Interface edits in a nanobody designed against a cation efflux protein domain

The target is a cation efflux protein cytoplasmic domain-containing protein from Bacillota.

Target sequence: MDPIITDDEEVNRLKKMTEEIVTNIDQRFTIHDFRIVKGETHTNLIFDVVVPAELDVPATKLIHRIEKAIKAEDPNYYPVITVDKNYVSTCINETI

Starting nanobody, numbered sequentially along the chain: EVQLVESGGGLVEAGGSLRLSCVASGLTDLNLYEAWFRQVPGQEREFVSHINTITDSTYYADSVKGRFTISRDNAKNAMYLQMNELKPDDTAVYYCAALDLLTLRRRGGRTFAFWGQGTQVTVSS

In silico complex, binder last:
């Protein structure tokens, strides 16, 4: 088998780490379109964070806090984060 | 150096109100939860309330829900506990505490990392 299995393991590990960081902030947060771009000394972690539409949190505040948490894990990680709002109904209208 | 300083405790008659304050310095951008705990001598510390510093979501122990309100002032780096309809059972030393994302992730639990010195609240009948 190709070294692709090893790369998949690293992507999955970093995705799981990132999921844990965002769910520690709020259990309703999810991440989407997670991918990495590895350089010689730096690894970019590129992803969207989806938050409930009713949350009134400035995207810049959230991005800053997630970025600091990821950097605390490894200063060579460079997150590139987009914050999206989830307008699809969650708890209130789940029976529909 | 992280410092948490409580104030606003005192003596109050049952049914009365008090507002506690906690002013923090030295907390980093990784700070996630700020909380109030209370302790009666000879007993373990009891959780009272917490607030998420990122989302402003709040949570209360059942014994205080509907009577106590936690809030924050981000500009002053201050946290408050408005205590209404006080009962003699609310008598305790009240502590503010803080938990950051790094500690939460490393320990896997809600062992708060920073604590104030406490302020006495006494509710007379």

All structures and binding outcomes described here are computed, and none has been measured.

1. L104Y replaces a CDR3 leucine of the binder that rests against Asn24, on a target helix. The variant is predicted to bind more weakly than the starting design, which remains the incumbent. Tyr104 keeps the same partner, and a salt bridge appears between binder Asp29 and target Lys68. The larger ring seems to add bulk without finding new surface to cover.

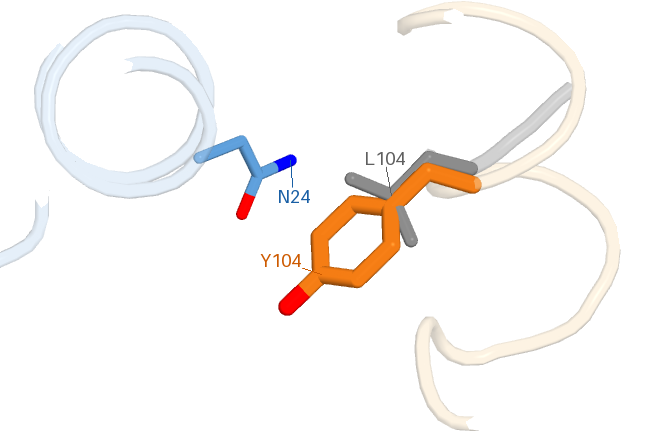
L104Y beside target Asn24, with the old side chain in gray, the new one in orange and target residues in blue. In every panel, a dashed line is a polar contact in that particular model; the text goes by what most predictions agree on, which may be fewer bonds.

2. D29Y+L101R changes CDR1 Asp29, which hydrogen-bonds to target His64 and, through a backbone bond, Arg65, and CDR3 Leu101, which lies against target Asn24 and Ile25. By the model, the variant is far less likely to bind. It has no reliable pose. Losing an acid beside basic residues or pushing a charge against Ile25 could each be responsible.

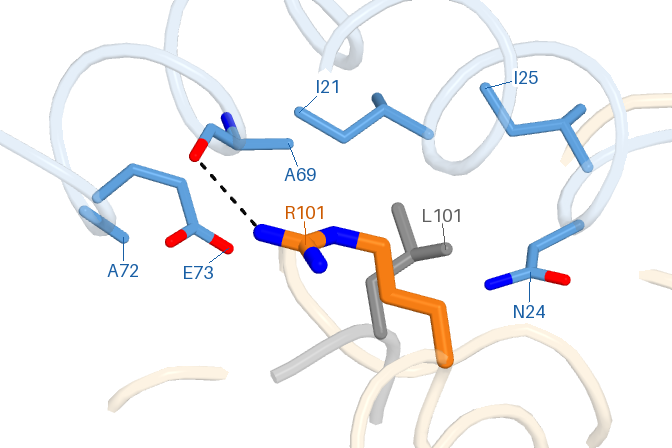
L101R with target Ile21, Asn24, Ile25, Ala69, Ala72 and Glu73.

3. L32Y+T55D+R105E edits all three binding loops. Leu32 touches target Ile25, Thr55 touches target Leu55, and Arg105 forms salt bridges with target Glu20 and Glu73. Predicted binding is much weaker, and the model cannot place the binder with confidence. Glu105 would face two like charges, a plausible cause, although the other edits may contribute.

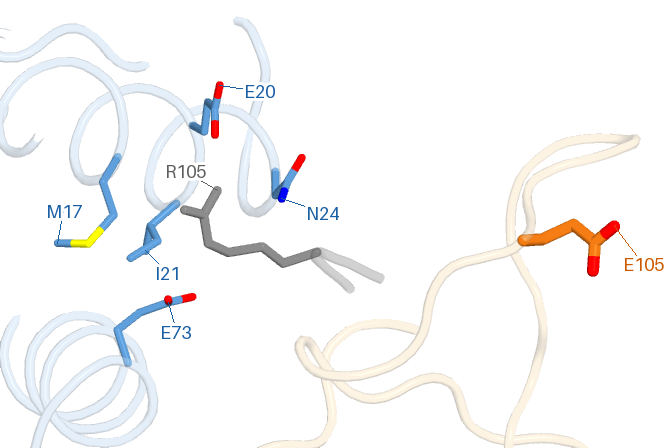
R105E laid onto the earlier design's pose, with target Met17, Glu20, Ile21, Asn24 and Glu73.

4. D29R+R105N removes the binder's acid at target His64 and its base at target Glu20 and Glu73. The pair is computed to be unfavorable. Arg29 retains only the backbone hydrogen bond to target Arg65, and Asn105 makes no lasting contact. Both ends of the interface give up side-chain interactions, which probably accounts for the decline.

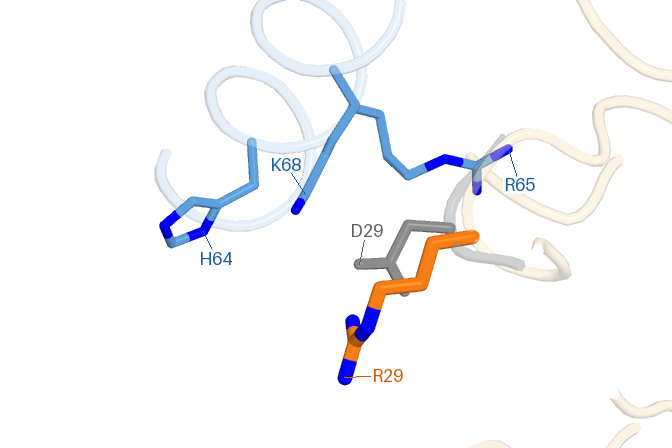
D29R with target His64, Arg65 and Lys68.

5. L30W+L104H puts rings in place of CDR1 Leu30, which sits on target Lys68 and Ala69, and Leu104, next to target Asn24. The model predicts weaker binding. Trp30 extends to target Ala72 and His104 stays on Asn24, so lost contacts at these sites do not explain the result. Rigid rings may fit these helical surfaces less well than aliphatic chains.

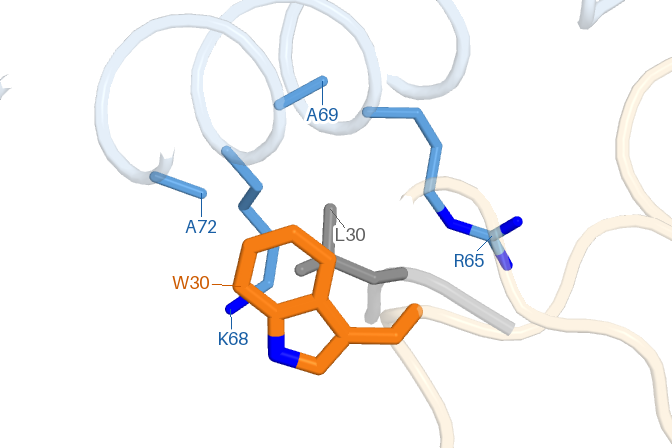
L30W with target Arg65, Lys68, Ala69 and Ala72.

6. L32T+I54E+S57Y alters Leu32 and CDR2 Ile54, which both contact target Ile25, with Ile54 also lying against target Arg65. Ser57 only grazes target Asp26 and Arg28. This variant is much less likely to bind, by the model, and yields no dependable complex. Stripping nonpolar cover from Ile25 is a likely cost, though the tyrosine's effect cannot be separated out.

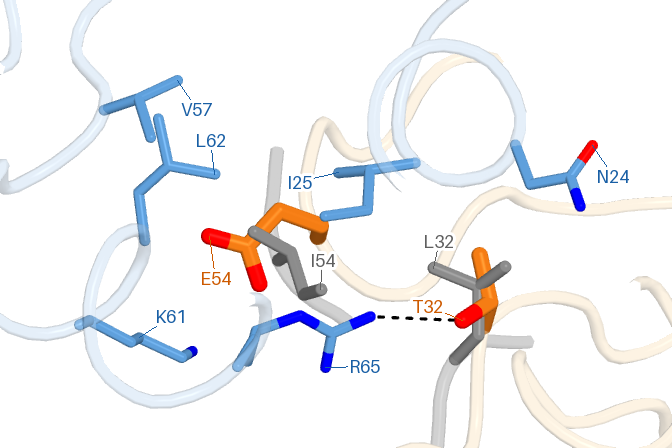
I54E and L32T with target Asn24, Ile25, Val57, Lys61, Leu62 and Arg65.

7. L32W enlarges the CDR1 leucine that meets target Ile25. The edit is computed to be unfavorable. Trp32 spreads across target Ile21, Asn24, Ile25 and Ala69, while binder Leu30 loses Ala69 and binder Leu101 loses Ile25. The indole appears to win its contacts by crowding out neighbors that already covered this surface.

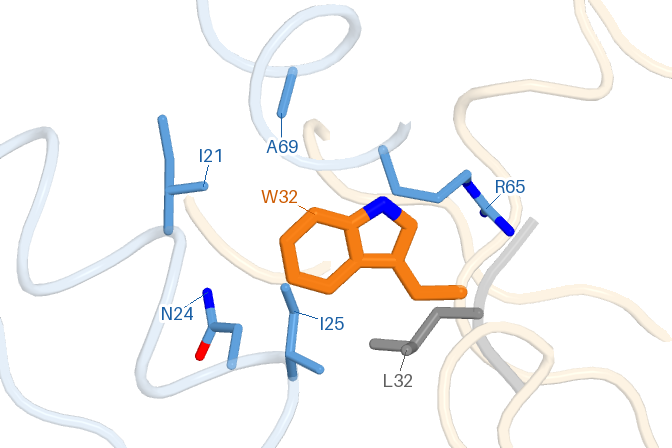
L32W with target Ile21, Asn24, Ile25, Arg65 and Ala69.

8. N31W+L32S changes adjacent CDR1 residues: Asn31, which has a backbone hydrogen bond to target Arg65, and Leu32, on target Ile25. Predicted binding is weaker. Trp31 preserves the backbone bond, but Ser32 scarcely reaches the target, and binder Asp29 loses its hydrogen bond to target His64. Together with the preceding variant, this suggests that position 32 suits a nonpolar side chain of intermediate size.

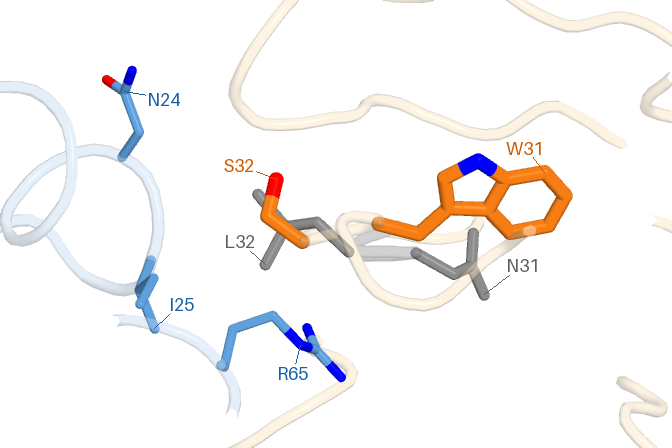
L32S and N31W with target Asn24, Ile25 and Arg65.

9. R105Y replaces the CDR3 arginine that pairs with target Glu20 and Glu73. The variant is predicted to bind more tightly and becomes the incumbent. Tyr105 lies against both glutamates and also reaches target Ile21. Elsewhere, binder Asp29 gains a salt bridge to target Lys68, and binder Thr55 shifts from target Leu55 to Asp26. Covering Ile21 and the glutamates' carbon chains with a ring is apparently worth more than exposed ion pairs, which must compete with water.

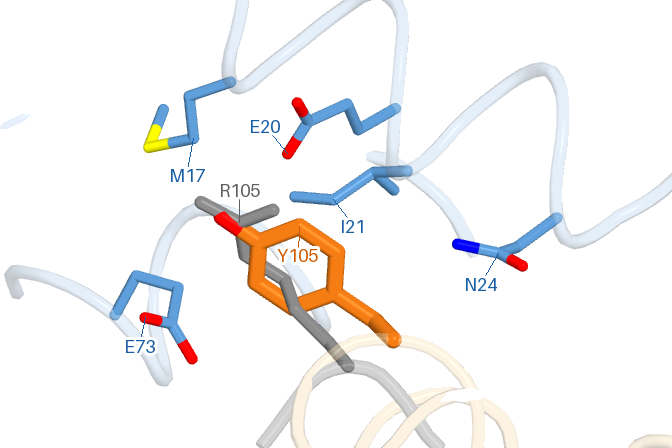
R105Y with target Met17, Glu20, Ile21, Asn24 and Glu73.

10. L30R introduces a positive charge where the binder's leucine touches target Lys68 and Ala69. Binding is predicted to be weaker than for the Tyr105 incumbent. Arg30 sits close to the like charge of Lys68, and binder Leu101 loses its contact with target Asn24. Repulsion in place of nonpolar packing is the simplest reading.

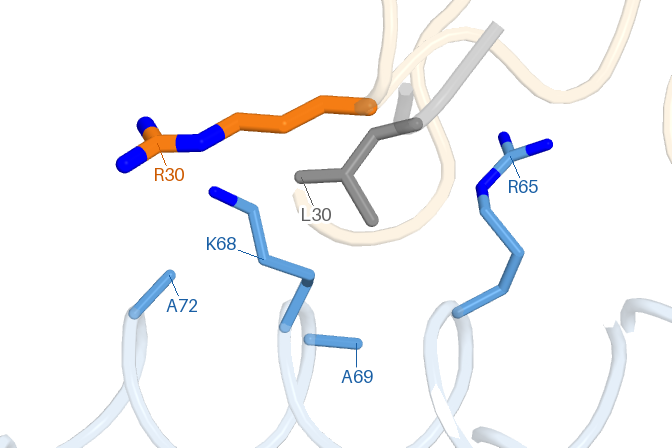
L30R with target Arg65, Lys68, Ala69 and Ala72.

11. N31L+T53I+R110M installs three nonpolar residues. Asn31 has its backbone bond to target Arg65, CDR2 Thr53 hydrogen-bonds to target Lys61 and Arg65, and CDR3 Arg110 has no persistent contact. The set is computed to be favorable, and all three edits carry forward. Leu31 keeps the backbone bond, Ile53 only brushes the target, and Met110 stays clear. Binder Leu30 now packs against Arg65 and binder Ile54 against Lys61, although binder Arg72 also nears that lysine's charge. Closer packing by neighbors may explain the gain, which cannot be assigned to one edit.

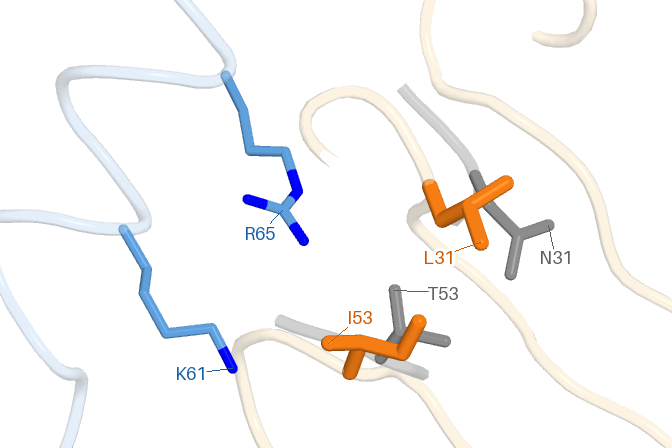
T53I and N31L with target Lys61 and Arg65.

12. L32Y+S57T changes Leu32, on target Ile25, and Ser57, at the fringe of target Asp26 and Arg28. The model rates binding as far less likely and finds no convincing pose. Because serine to threonine is a small change at a marginal contact, suspicion falls on the bulky Tyr32, also present in variant 3. Neither variant tests it alone.

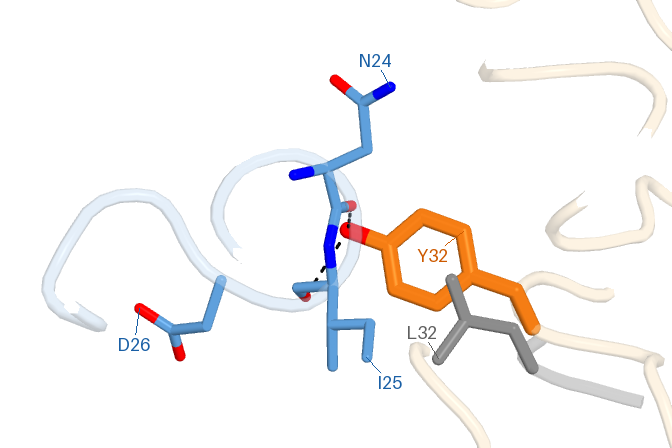
L32Y with target Asn24, Ile25 and Asp26.

13. L32Q+T55M replaces Leu32, on target Ile25, and CDR2 Thr55, now against Asp26 and Phe29 in a target loop. The variant is predicted to bind more weakly. Gln32 hydrogen-bonds to target Arg65 and the Ile25 backbone, and Met55 adds target Leu55 and Val57, but binder Asp29 loses hold of target His64. That loss, or the cost of burying a polar amide, may outweigh the new contacts.

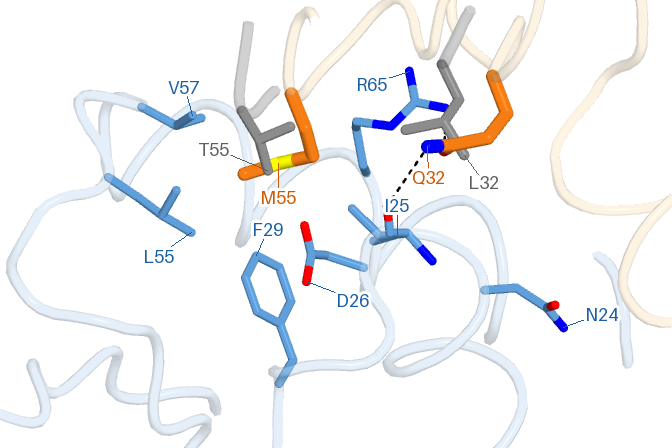
T55M and L32Q with target Asn24, Ile25, Asp26, Phe29, Leu55, Val57 and Arg65.

14. L31I+L104P edits Leu31, with its backbone bond to target Arg65, and Leu104, against target Asn24. Predicted binding is weaker. Pro104 still meets Asn24, but Ile31 loses the bond, and binder Leu30 and Ile54 lose their packing on target Arg65 and Lys61, respectively. Proline's constrained backbone may reshape CDR3 and shift the binder, though the edits are not separated.

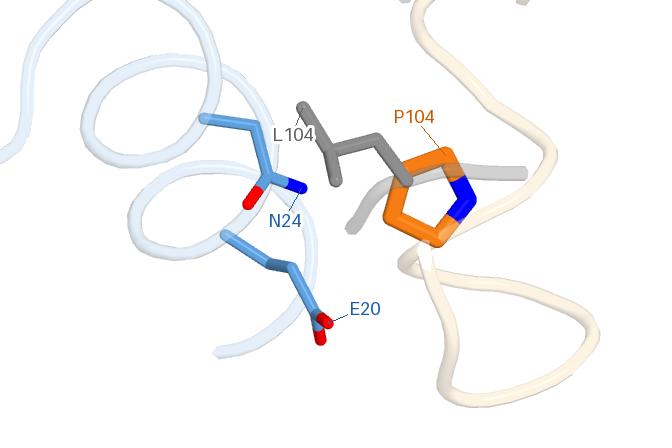
L104P, with the old binder laid onto the new pose, beside target Glu20 and Asn24.

15. T55F+L102N changes Thr55, next to target Asp26 and Phe29, and CDR3 Leu102, which covers target Ala72. The combination is computed to be strongly unfavorable, with no trustworthy binding geometry. Phenylalanine may be too large for the space beside the target loops, and asparagine is a poor partner for an alanine methyl group. Either could dominate.

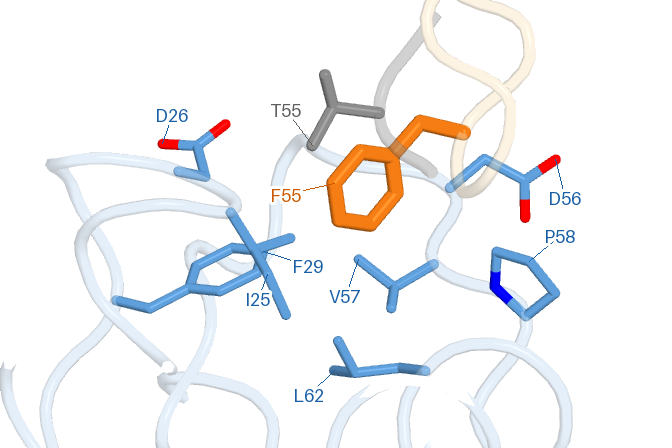
T55F with target Ile25, Asp26, Phe29, Asp56, Val57, Pro58 and Leu62.

16. L31I+I53V+R107S alters Leu31, backbone-bonded to target Arg65, Ile53, in slight contact with target Lys61 and Arg65, and CDR3 Arg107, which has no stable partner. Predicted binding is essentially unchanged, and the incumbent stays. Ile31 keeps the bond, Val53 forms a backbone bond to Lys61, and Ser107 remains free. Backbone contacts plausibly tolerate such conservative swaps, and the tolerance of Ile31 here points toward proline as the problem in variant 14.

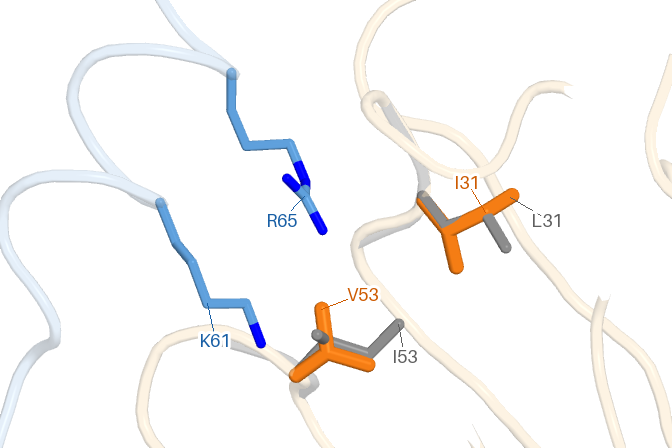
I53V and L31I with target Lys61 and Arg65.

17. E34M+G109R+M110R changes one CDR1 and two CDR3 residues, none in regular contact with the target, and restores the original Arg110. By the model, the variant is less likely to bind. The new side chains also stay off the target, yet binder Asp29 loses target His64 and binder Leu30 loses target Arg65. An indirect effect on loop shape is possible, but the contacts do not identify a cause.

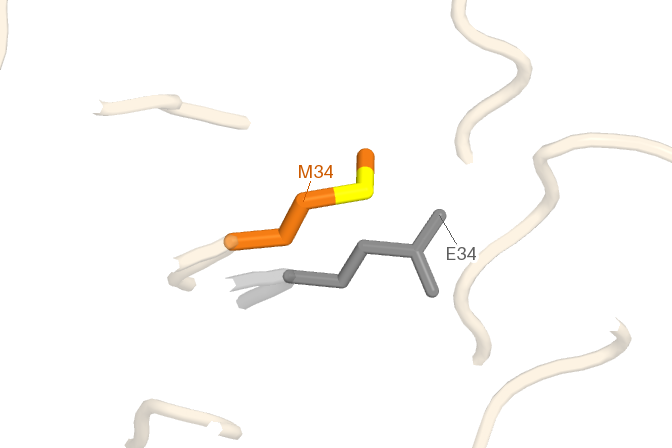
E34M, with no target residue close enough to be drawn.

18. L30M+A113Q replaces Leu30, which lies along target Arg65, Lys68 and Ala69, and CDR3 Ala113, which has no steady contact. Predicted binding is stronger, and this variant becomes the incumbent. Met30 keeps the same partners and Gln113 gains none. Binder Arg72 is no longer close to target Lys61, though binder Asn74 loses a hydrogen bond to that lysine and binder Leu101 leaves target Ala69. A more flexible fit or relief of repulsion may help, but neither edit is tested alone.

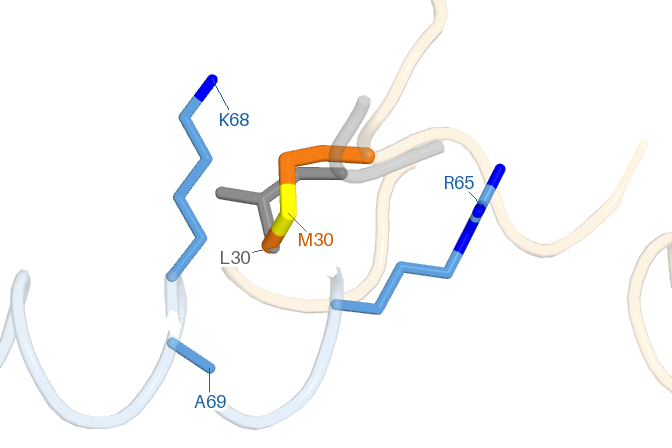
L30M with target Arg65, Lys68 and Ala69.

19. T28N+R106P changes CDR1 Thr28, which skims target Arg65, and CDR3 Arg106, which hydrogen-bonds to the target Ala72 backbone and forms a salt bridge with Glu73. The variant is predicted to bind more weakly. Asn28 is as peripheral as the threonine, whereas Pro106 makes no sustained contact. Loss of the arginine's interactions is the likelier cause, perhaps compounded by a stiffer loop.

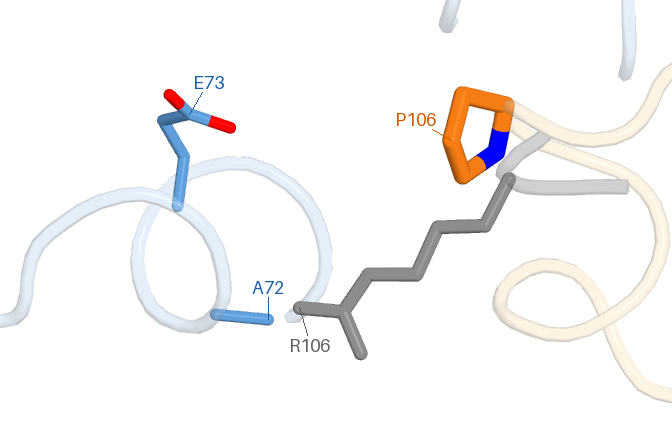
R106P with target Ala72 and Glu73.

Variant 18 is the best design overall. It carries L30M+N31L+T53I+R105Y+R110M+A113Q, has a confidently modelled interface, and is predicted to bind much more tightly than the starting nanobody.

Final sequence: EVQLVESGGGLVEAGGSLRLSCVASGLTDMLLYEAWFRQVPGQEREFVSHINIITDSTYYADSVKGRFTISRDNAKNAMYLQMNELKPDDTAVYYCAALDLLTLYRRGGMTFQFWGQGTQVTVSS

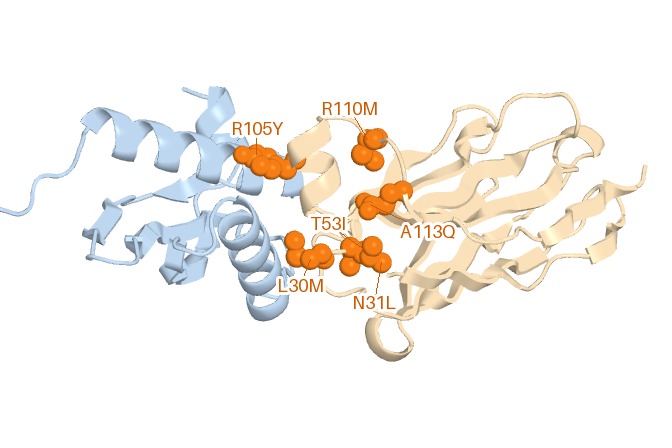
The final complex, with the target in pale blue, the binder in pale orange and side chains that differ from the start as orange spheres.

The predictions favor a binder that covers target Ile25 and the adjoining helices with medium-sized aliphatic side chains. Binder Leu32, Ile54 and Leu101 converge on Ile25, Leu102 covers target Ala69 and Ala72, and Leu104 meets target Asn24. Position 30 suits a flexible, uncharged chain such as methionine along target Arg65, Lys68 and Ala69. Position 105 is where a ring is favored, with tyrosine spanning target Glu20, Ile21 and Glu73.

Polar contacts flank this core in the model. Binder Asp29 engages target His64 and Lys68, Arg106 pairs with target Glu73, Asn52 bonds to the target Ile25 backbone, and Ser57 bonds to target Arg28. Position 31 holds target Arg65 through a backbone bond and accepts several side chains, while a small threonine at 55 fits against the target loops.

The predictions disfavor positive charge beside target Lys68, bulky or polar replacements for Leu32, and rings at 104. Variants with proline at 104 or 106, or with new charges facing Ile25, also fare worse, though those edits appear only in combination. Added contacts are a poor guide when they come at the expense of those that neighboring residues already make.